Target: ACT domain-containing protein, from Candidatus Lokiarchaeota archaeon

Target sequence: MMIKQISVFLENTPGILSRFTSVLMKNNINIRAITVAETADFGILRMIVDRIEDCVQILRENNYLVSVTNVLAVDIPDKPGALHDIAEILGEHEINIEYIYSSIAKNEAVIIFRVGEIEKALKILKDKDIKLLGSNEF

Starting binder sequence: DIERLTKILQKAAKIFAEEAKEDGEKEARFTYERKDKDGNKIFKYTASFNENGKLEKEKVKIIKDNN

Computed backbone of the complex, before any changes:
Amino acid sequence: MMIKQISVFLENTPGILSRFTSVLMKNNINIRAITVAETADFGILRMIVDRIEDCVQILRENNYLVSVTNVLAVDIPDKPGALHDIAEILGEHEINIEYIYSSIAKNEAVIIFRVGEIEKALKILKDKDIKLLGSNEF
Amino acid sequence: DIERLTKILQKAAKIFAEEAKEDGEKEARFTYERKDKDGNKIFKYTASFNENGKLEKEKVKIIKDNN
Repeated sequence: MMIKQISVFLENTPGILSRFTSVLMKNNINIRAITVAETADFGILRMIVDRIEDCVQILRENNYLVSVTNVLAVDIPDKPGALHDIAEILGEHEINIEYIYSSIAKNEAVIIFRVGEIEKALKILKDKDIKLLGSNEF
Repeated sequence: DIERLTKILQKAAKIFAEEAKEDGEKEARFTYERKDKDGNKIFKYTASFNENGKLEKEKVKIIKDNN
């Protein structure tokens, strides 16, 4: 099961994250997973939210530069080797992992994967009995 | 600095366009606006990319105040 991720351009200025998250708060958007990739010049915020279509509309109405992309959410036991096992499966099938990040705190880790051949990755992980989650399951 | 902002927007839009291409999108269009402290729009950036992830159109507009 693929899920939708929102990517947002953020200027690298003081208060930008506070102002951005204020928009989400005022519109009752829950963040399920979030990461920020920053350079000295700007940041790209990536997140999974509970109301994806509403969130995209809200952000566009507030003039944010946004994109929606497909990712996988994997339920990974919190033990040594769990992430390695997933990375090894994907690497053996020549699937590039572009980036990963984790969900906001639960007992078990949920890792978000952006991969180059997502349909292929989905089939391979299902064939290996890897637990894939929908956006409402974490 | 408008020139600096345009350069970083170009970089970000290209990143987003590559992800859209990987997802099989036929095109990608991006818009960004900056406002002053009073909420007036002072800058607009737009870009569109084709199915091959190549930039097709790009516009930078500086919106000046009127009395």

The structures and the effects on binding described here are all computed; none has been measured in an experiment.

## Trial 1: positions 19 and 23

The mutations are aspartate in place of Glu19 and asparagine in place of Asp23, both on the binder's first helix. There is reason to expect that the pair makes binding to the target neither stronger nor weaker, so the starting design remains the running best. Glu19 forms salt bridges with the target's Arg46, hydrogen-bonds to its Tyr99 and lies against Thr69; Asp23 forms a salt bridge with the target's Arg114 and a hydrogen bond to the backbone of Asn70. In the mutant, Asp19 takes over the salt bridge with Arg114 and Asn23 bonds instead to the backbone of Val68. One acid still faces Arg114, which may be why little changes.

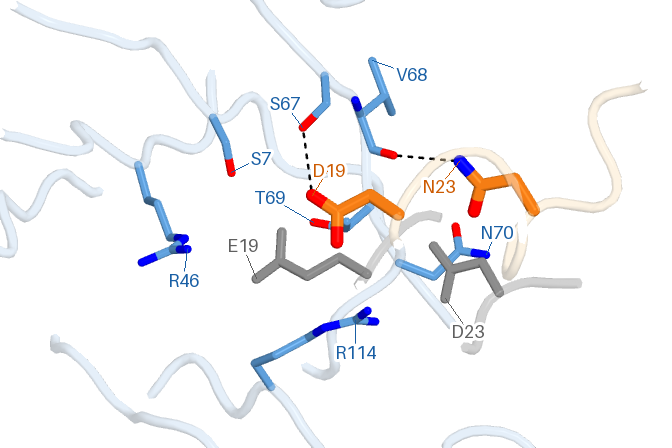
Aspartate in place of Glu19 and asparagine in place of Asp23, with old side chains gray, new ones orange and target residues, including Arg46, Asn70 and Arg114, blue. These views use one predicted model apiece and draw its polar contacts as dashes; the text counts only contacts that most of the models share.

## Trial 2: positions 8 and 31

Here asparagine stands in place of Ile8, on the first helix, and serine in place of Thr31, on the first strand. With these mutations, the predicted hold of the binder on the target tightens, and the double mutant becomes the running best. Ile8 rests against the target's Phe9, Asp41 and Phe42, and Asn8 keeps all three neighbors. A polar side chain probably suits the charged Asp41 better than a greasy one. Residue 31 touches the target only lightly before and after, but the two mutations are not separated, so neither can claim the gain.

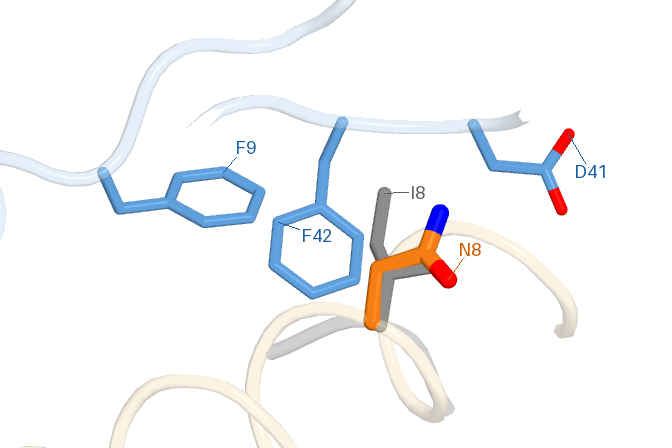
Asparagine in place of Ile8, beside the target's Phe9, Asp41 and Phe42.

## Trial 3: positions 12 and 16

Serine in place of Ala12 and tryptophan in place of Phe16 both fall on the helix face turned toward the target. Applied to this binder, the pair is predicted to be severely detrimental to binding the target, and the running best stands. Phe16 fills a pocket lined by the target's Ser7, Val8, Ile44, Leu65, Val66 and Ser67. Trp16 keeps all of these and adds Phe9, yet the whole binder shifts and Leu5 loses its contacts with Phe9 and Glu11. The larger ring system may simply be too big for the space, though the serine cannot be ruled out as a contributor.

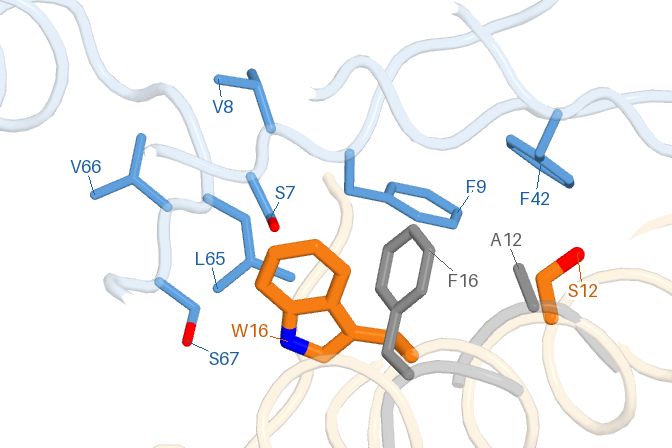
Tryptophan in place of Phe16 and serine in place of Ala12, with the old binder laid onto the new pose, near the target's Val8, Phe9, Leu65 and Val66.

## Trial 4: positions 33 and 34

The mutations are valine in place of Glu33 and lysine in place of Arg34, neighbors on the first strand. When they are applied, contact with the target should strengthen, and this design becomes the running best. Residue 33 pairs backbone to backbone with the target's Asn63 and lies against it, and Val33 does the same. Lys34 preserves the salt bridge that Arg34 makes with the target's Glu11, as expected from its equal charge. The listed contacts are therefore unchanged and do not explain the predicted gain, nor do they show which mutation brings it.

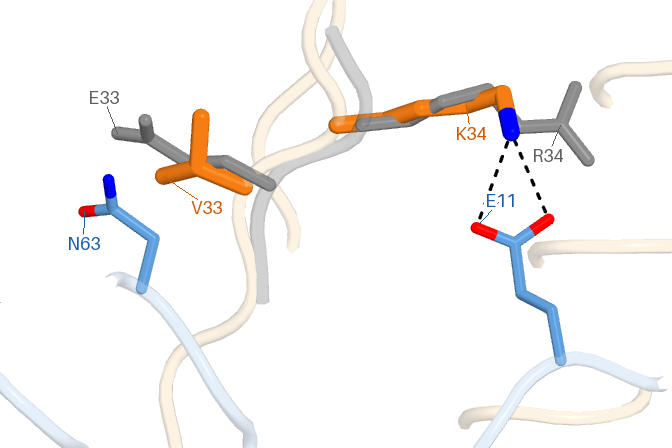
Valine in place of Glu33 and lysine in place of Arg34, near the target's Glu11 and Asn63.

## Trial 5: positions 32 and 35

Phenylalanine replaces Tyr32 and glutamate replaces Lys35, again on the first strand. In terms of binding the target, the pair presumably makes the binder on par with the running best, which is retained. Tyr32 lies against the target's Phe9, Glu11, Tyr64 and Leu65 and hydrogen-bonds to Glu11. Phe32 has no hydroxyl and gives up that bond, but keeps Phe9 and Leu65. Glu35 gains a hydrogen bond to Asn63, where Lys35 has only a glancing contact. The retained aromatic ring may account for most of what position 32 contributes.

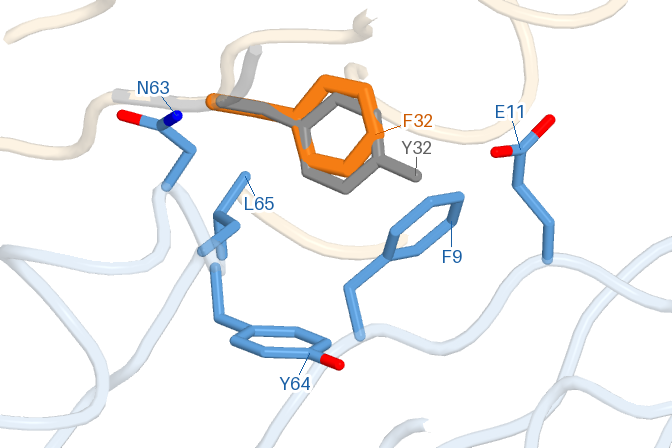
Phenylalanine in place of Tyr32, near the target's Phe9, Glu11, Tyr64 and Leu65.

## Trial 6: positions 13 and 32

Serine in place of Ala13, on the helix, joins phenylalanine in place of Tyr32. There is reason to expect that these mutations make binding to the target neither stronger nor weaker, and the running best is kept. Ala13 has no lasting contact with the target, and Ser13 only grazes Leu65. Phe32 again loses the hydrogen bond to the target's Glu11 while still resting against Phe9, Glu11 and Leu65, so the ring seems to be enough here too.

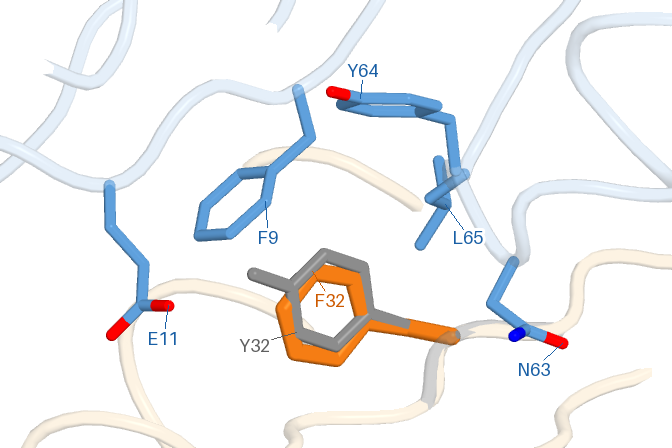
Phenylalanine in place of Tyr32, shown with the target's Phe9, Glu11 and Leu65.

## Trial 7: positions 32 and 48

Phenylalanine in place of Tyr32 is now paired with threonine in place of Ser48, on the second strand. With these mutations, the hold of the binder on the target is predicted to be unchanged, and the running best carries forward. Residue 48 has no steady contact with the target in either form. At position 32, the hydrogen bond to the target's Glu11 goes, while the contacts with Phe9, Glu11 and Leu65 remain, presumably because the ring is still there.

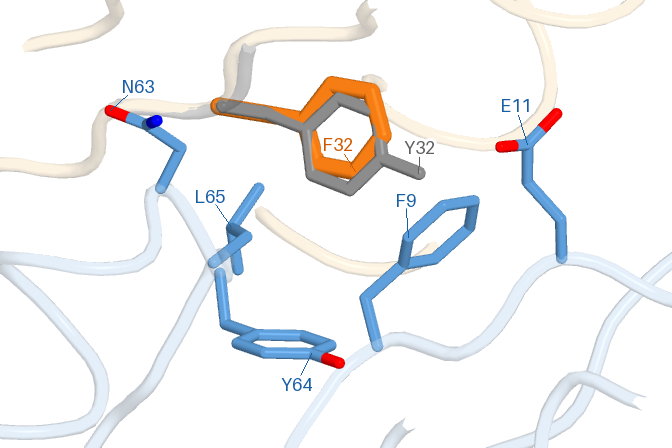
Phenylalanine in place of Tyr32, facing the target's Phe9, Glu11 and Leu65.

## Trial 8: positions 30 and 32

Leucine in place of Phe30 and phenylalanine in place of Tyr32 alter two side chains that share the target's Leu65. Applied to this binder, the pair is predicted to be neutral for binding the target, and the running best stays in place. Leu30 still covers Leu65, as Phe30 does, and Phe32 keeps Phe9 and Leu65 without the bond to Glu11. Tyr45 loses its contact with Leu65. Leu65 is itself hydrophobic, so another hydrophobic side chain at position 30 is a reasonable substitute.

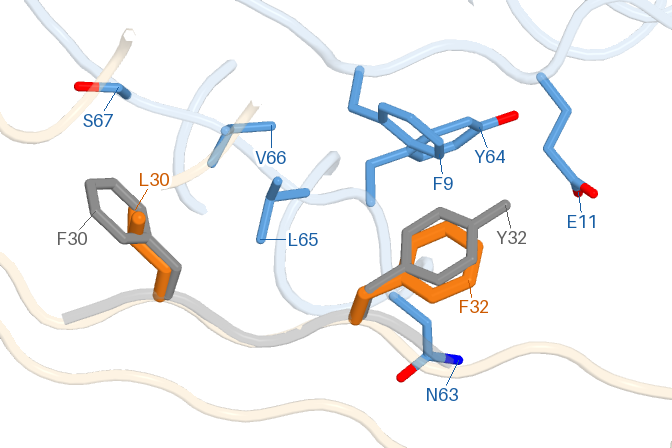
Phenylalanine in place of Tyr32 and leucine in place of Phe30, near the target's Phe9, Glu11 and Leu65.

## Trial 9: positions 16 and 19

Isoleucine in place of Phe16 and lysine in place of Glu19 change two of the helix's most connected residues. When they are applied, contact with the target should weaken greatly, and the running best is unchanged. Ile16 reaches only the target's Ser7 and Ser67, losing Val8, Ile44, Leu65 and Val66. Lys19 forms a salt bridge with Glu98 but loses the one with Arg46. The smaller side chain at 16 and the reversed charge at 19 could each do harm; the trial does not divide the blame.

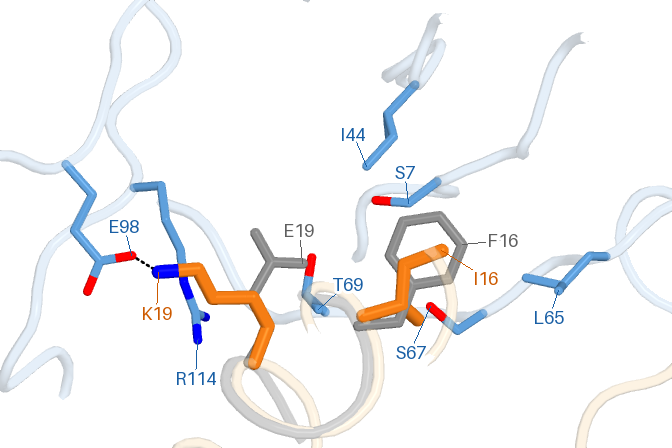
Isoleucine in place of Phe16 and lysine in place of Glu19, near the target's Ile44, Leu65, Glu98 and Arg114.

## Trial 10: positions 4 and 15

Methionine replaces Arg4 and glutamate replaces Ile15, both on the helix. In terms of binding the target, the pair presumably makes the binder far inferior to the running best, which is kept. Arg4 forms a salt bridge with the target's Asp41, and Met4 has no steady contact. Ile15 lies against Ile44; Glu15 leaves it for a salt bridge with Arg46 and a hydrogen bond to Ser7, and the binder shifts. Placing a charge where a hydrophobic side chain met Ile44 is a likely cause, but the loss of Arg4 may add to it.

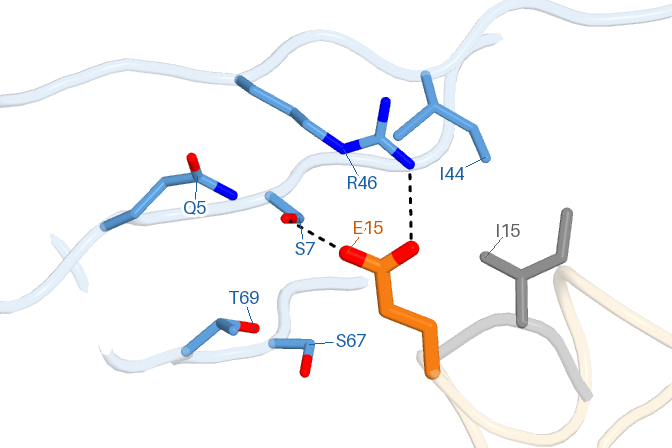
Glutamate in place of Ile15, near the target's Ser7, Ile44 and Arg46.

## Trial 11: positions 13 and 59

The mutations are serine in place of Ala13 and aspartate in place of Lys59, on the third strand. There is reason to expect that they make binding to the target neither stronger nor weaker, and the running best holds its place. Ser13 brushes the target's Leu65, and residue 59 has no steady contact in either form. With so little at stake at the interface, a flat result is unsurprising.

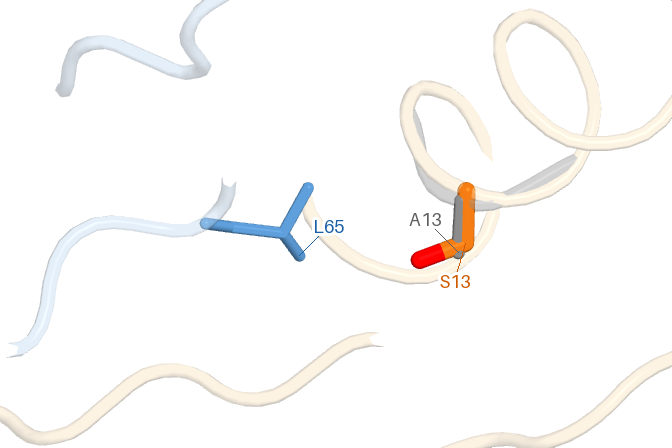
Serine in place of Ala13, near the target's Leu65.

## Trial 12: positions 15 and 30

Leucine in place of Ile15 is combined with tyrosine in place of Phe30. With these mutations, the predicted hold of the binder on the target is unchanged, and the running best is retained. Leu15 makes only light contact with the target's Ile44 and Arg46, where Ile15 sits firmly against Ile44. Tyr30 covers Leu65 as Phe30 does. Both replacements preserve the broad character of the originals, one aliphatic and one aromatic, which may be why they are tolerated.

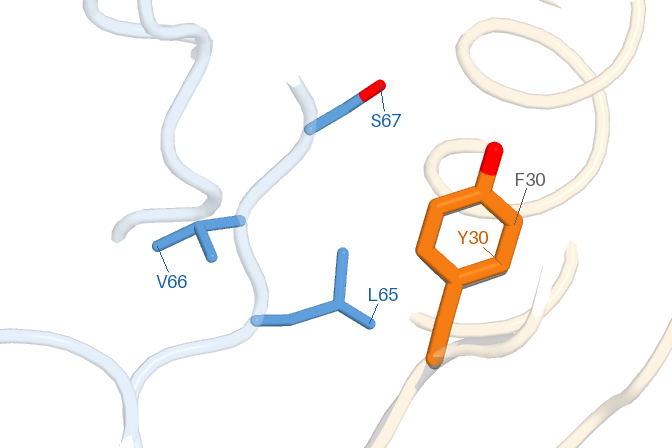
Tyrosine in place of Phe30, near the target's Leu65, Val66 and Ser67.

## Trial 13: positions 26 and 32

Glutamate in place of Lys26, in a loop, accompanies phenylalanine in place of Tyr32. Applied to this binder, the pair is predicted to be neutral for binding the target, and the running best remains. Residue 26 has no steady contact before or after, so even its reversal of charge appears to matter little. Phe32 keeps the target's Phe9 and Leu65 and gives up the hydrogen bond to Glu11.

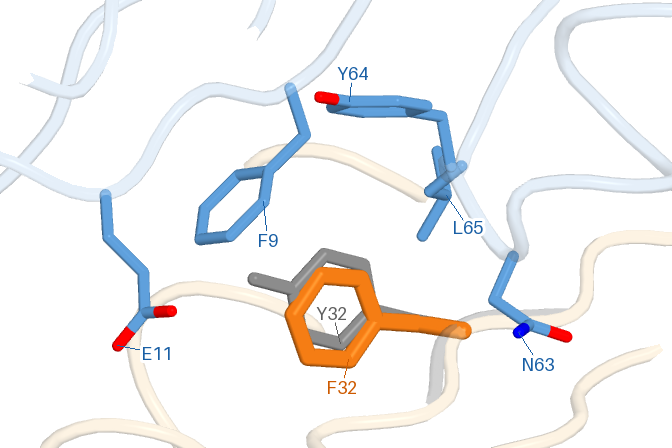
Phenylalanine in place of Tyr32, beside the target's Phe9, Glu11 and Leu65.

## Trial 14: positions 4 and 9

Serine replaces Arg4 and isoleucine replaces Leu9 on the helix. When these mutations are applied, contact with the target should persist unchanged in strength, and the running best stays. Ser4 loses the salt bridge with the target's Asp41, and Tyr45 loses its contact with Leu65. Ile9 still rests against Phe9, as befits a side chain of the same size and greasiness. The salt bridge from position 4 seems to add little.

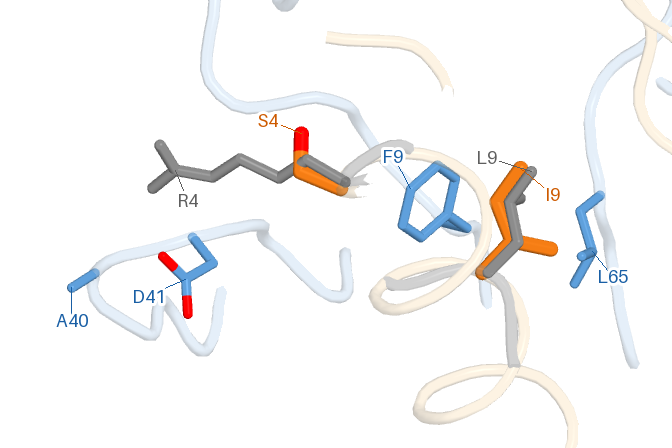
Isoleucine in place of Leu9 and serine in place of Arg4, near the target's Phe9 and Asp41.

## Trial 15: positions 19 and 45

Tryptophan in place of Glu19 comes with threonine in place of Tyr45, on the second strand. In terms of binding the target, the pair presumably makes the binder far inferior to the running best, which is not replaced. Trp19 lies against the target's Ile44, Arg46, Thr69 and Tyr99, but has no charge with which to hold Arg46. Thr45 loses the contact with Leu65, and Asn8 loses Asp41. The missing acid is a plausible cause, though the change at 45 is not isolated.

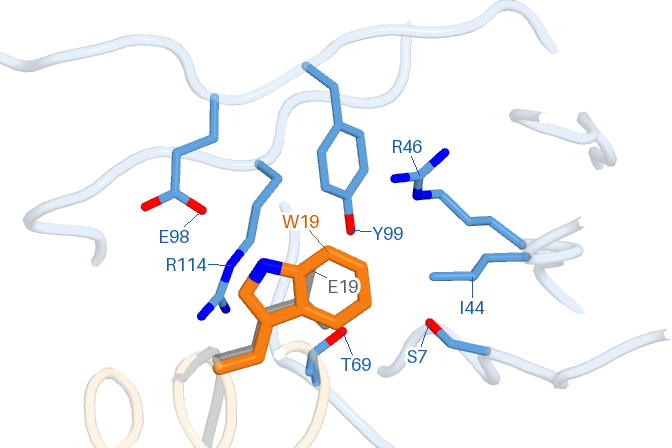
Tryptophan in place of Glu19, near the target's Ile44, Arg46, Tyr99 and Arg114.

## Trial 16: positions 4 and 15

Histidine in place of Arg4 is tried with leucine in place of Ile15. There is reason to expect that the pair makes binding to the target neither stronger nor weaker, and the running best is not displaced. His4 loses the salt bridge with the target's Asp41, while Leu15 makes light contact with Ile44 and Arg46. Leucine is as hydrophobic as the residue it replaces, which may be what this spot chiefly asks for.

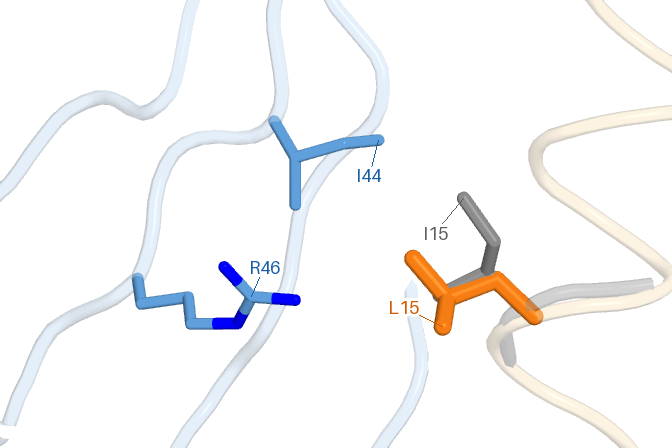
Leucine in place of Ile15, near the target's Ile44 and Arg46.

## The overall best

The best design is the one formed in trial 4. It carries Asn8, Ser31, Val33 and Lys34, and is predicted to bind plainly better than the start.

Final binder sequence: DIERLTKNLQKAAKIFAEEAKEDGEKEARFSYVKKDKDGNKIFKYTASFNENGKLEKEKVKIIKDNN

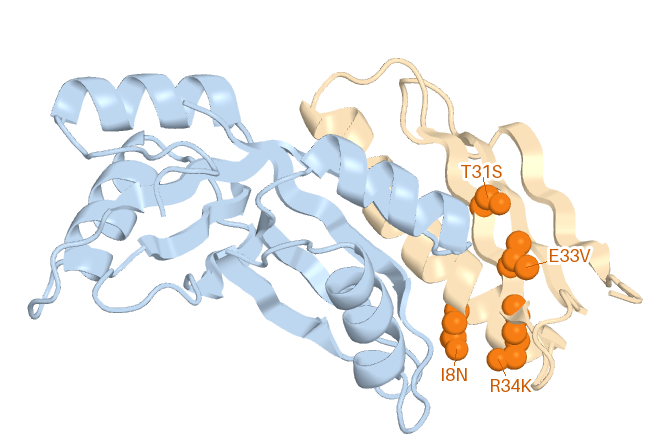
The whole final complex, with the target pale blue, the binder pale orange and the side chains that differ from the start as orange spheres.

## What this target wants from a binder

The predictions favor a helix that is hydrophobic in its middle and acidic toward its end. Phe16 is the central anchor, lying among the target's Val8, Ile44, Leu65 and Val66; the trials with tryptophan or isoleucine there both fare far worse, although each carries a second mutation. Position 15 accepts isoleucine or leucine against Ile44, and glutamate there is best avoided. Position 9 accepts leucine or isoleucine against Phe9.

Position 19 calls for an acid to meet the target's arginines: aspartate is tolerated, whereas lysine and tryptophan each appear in a trial with a large predicted loss, again in company. Glu22 and Asp23 also pair with Arg114, and asparagine at 23 is tolerated when Asp19 takes over that contact.

On the first strand, position 30 needs a hydrophobic or aromatic side chain over Leu65, and position 32 an aromatic ring; the tyrosine's hydrogen bond to Glu11 looks dispensable. A positive charge at 34 meets Glu11. Asn8 with Ser31, and Val33 with Lys34, are favored as pairs, with the credit inside each pair unsettled. The salt bridge from Arg4 to Asp41 appears expendable, at least when serine or histidine replaces it. Changes at positions 13, 26, 48 and 59, which have little or no contact with the target, are predicted to gain nothing.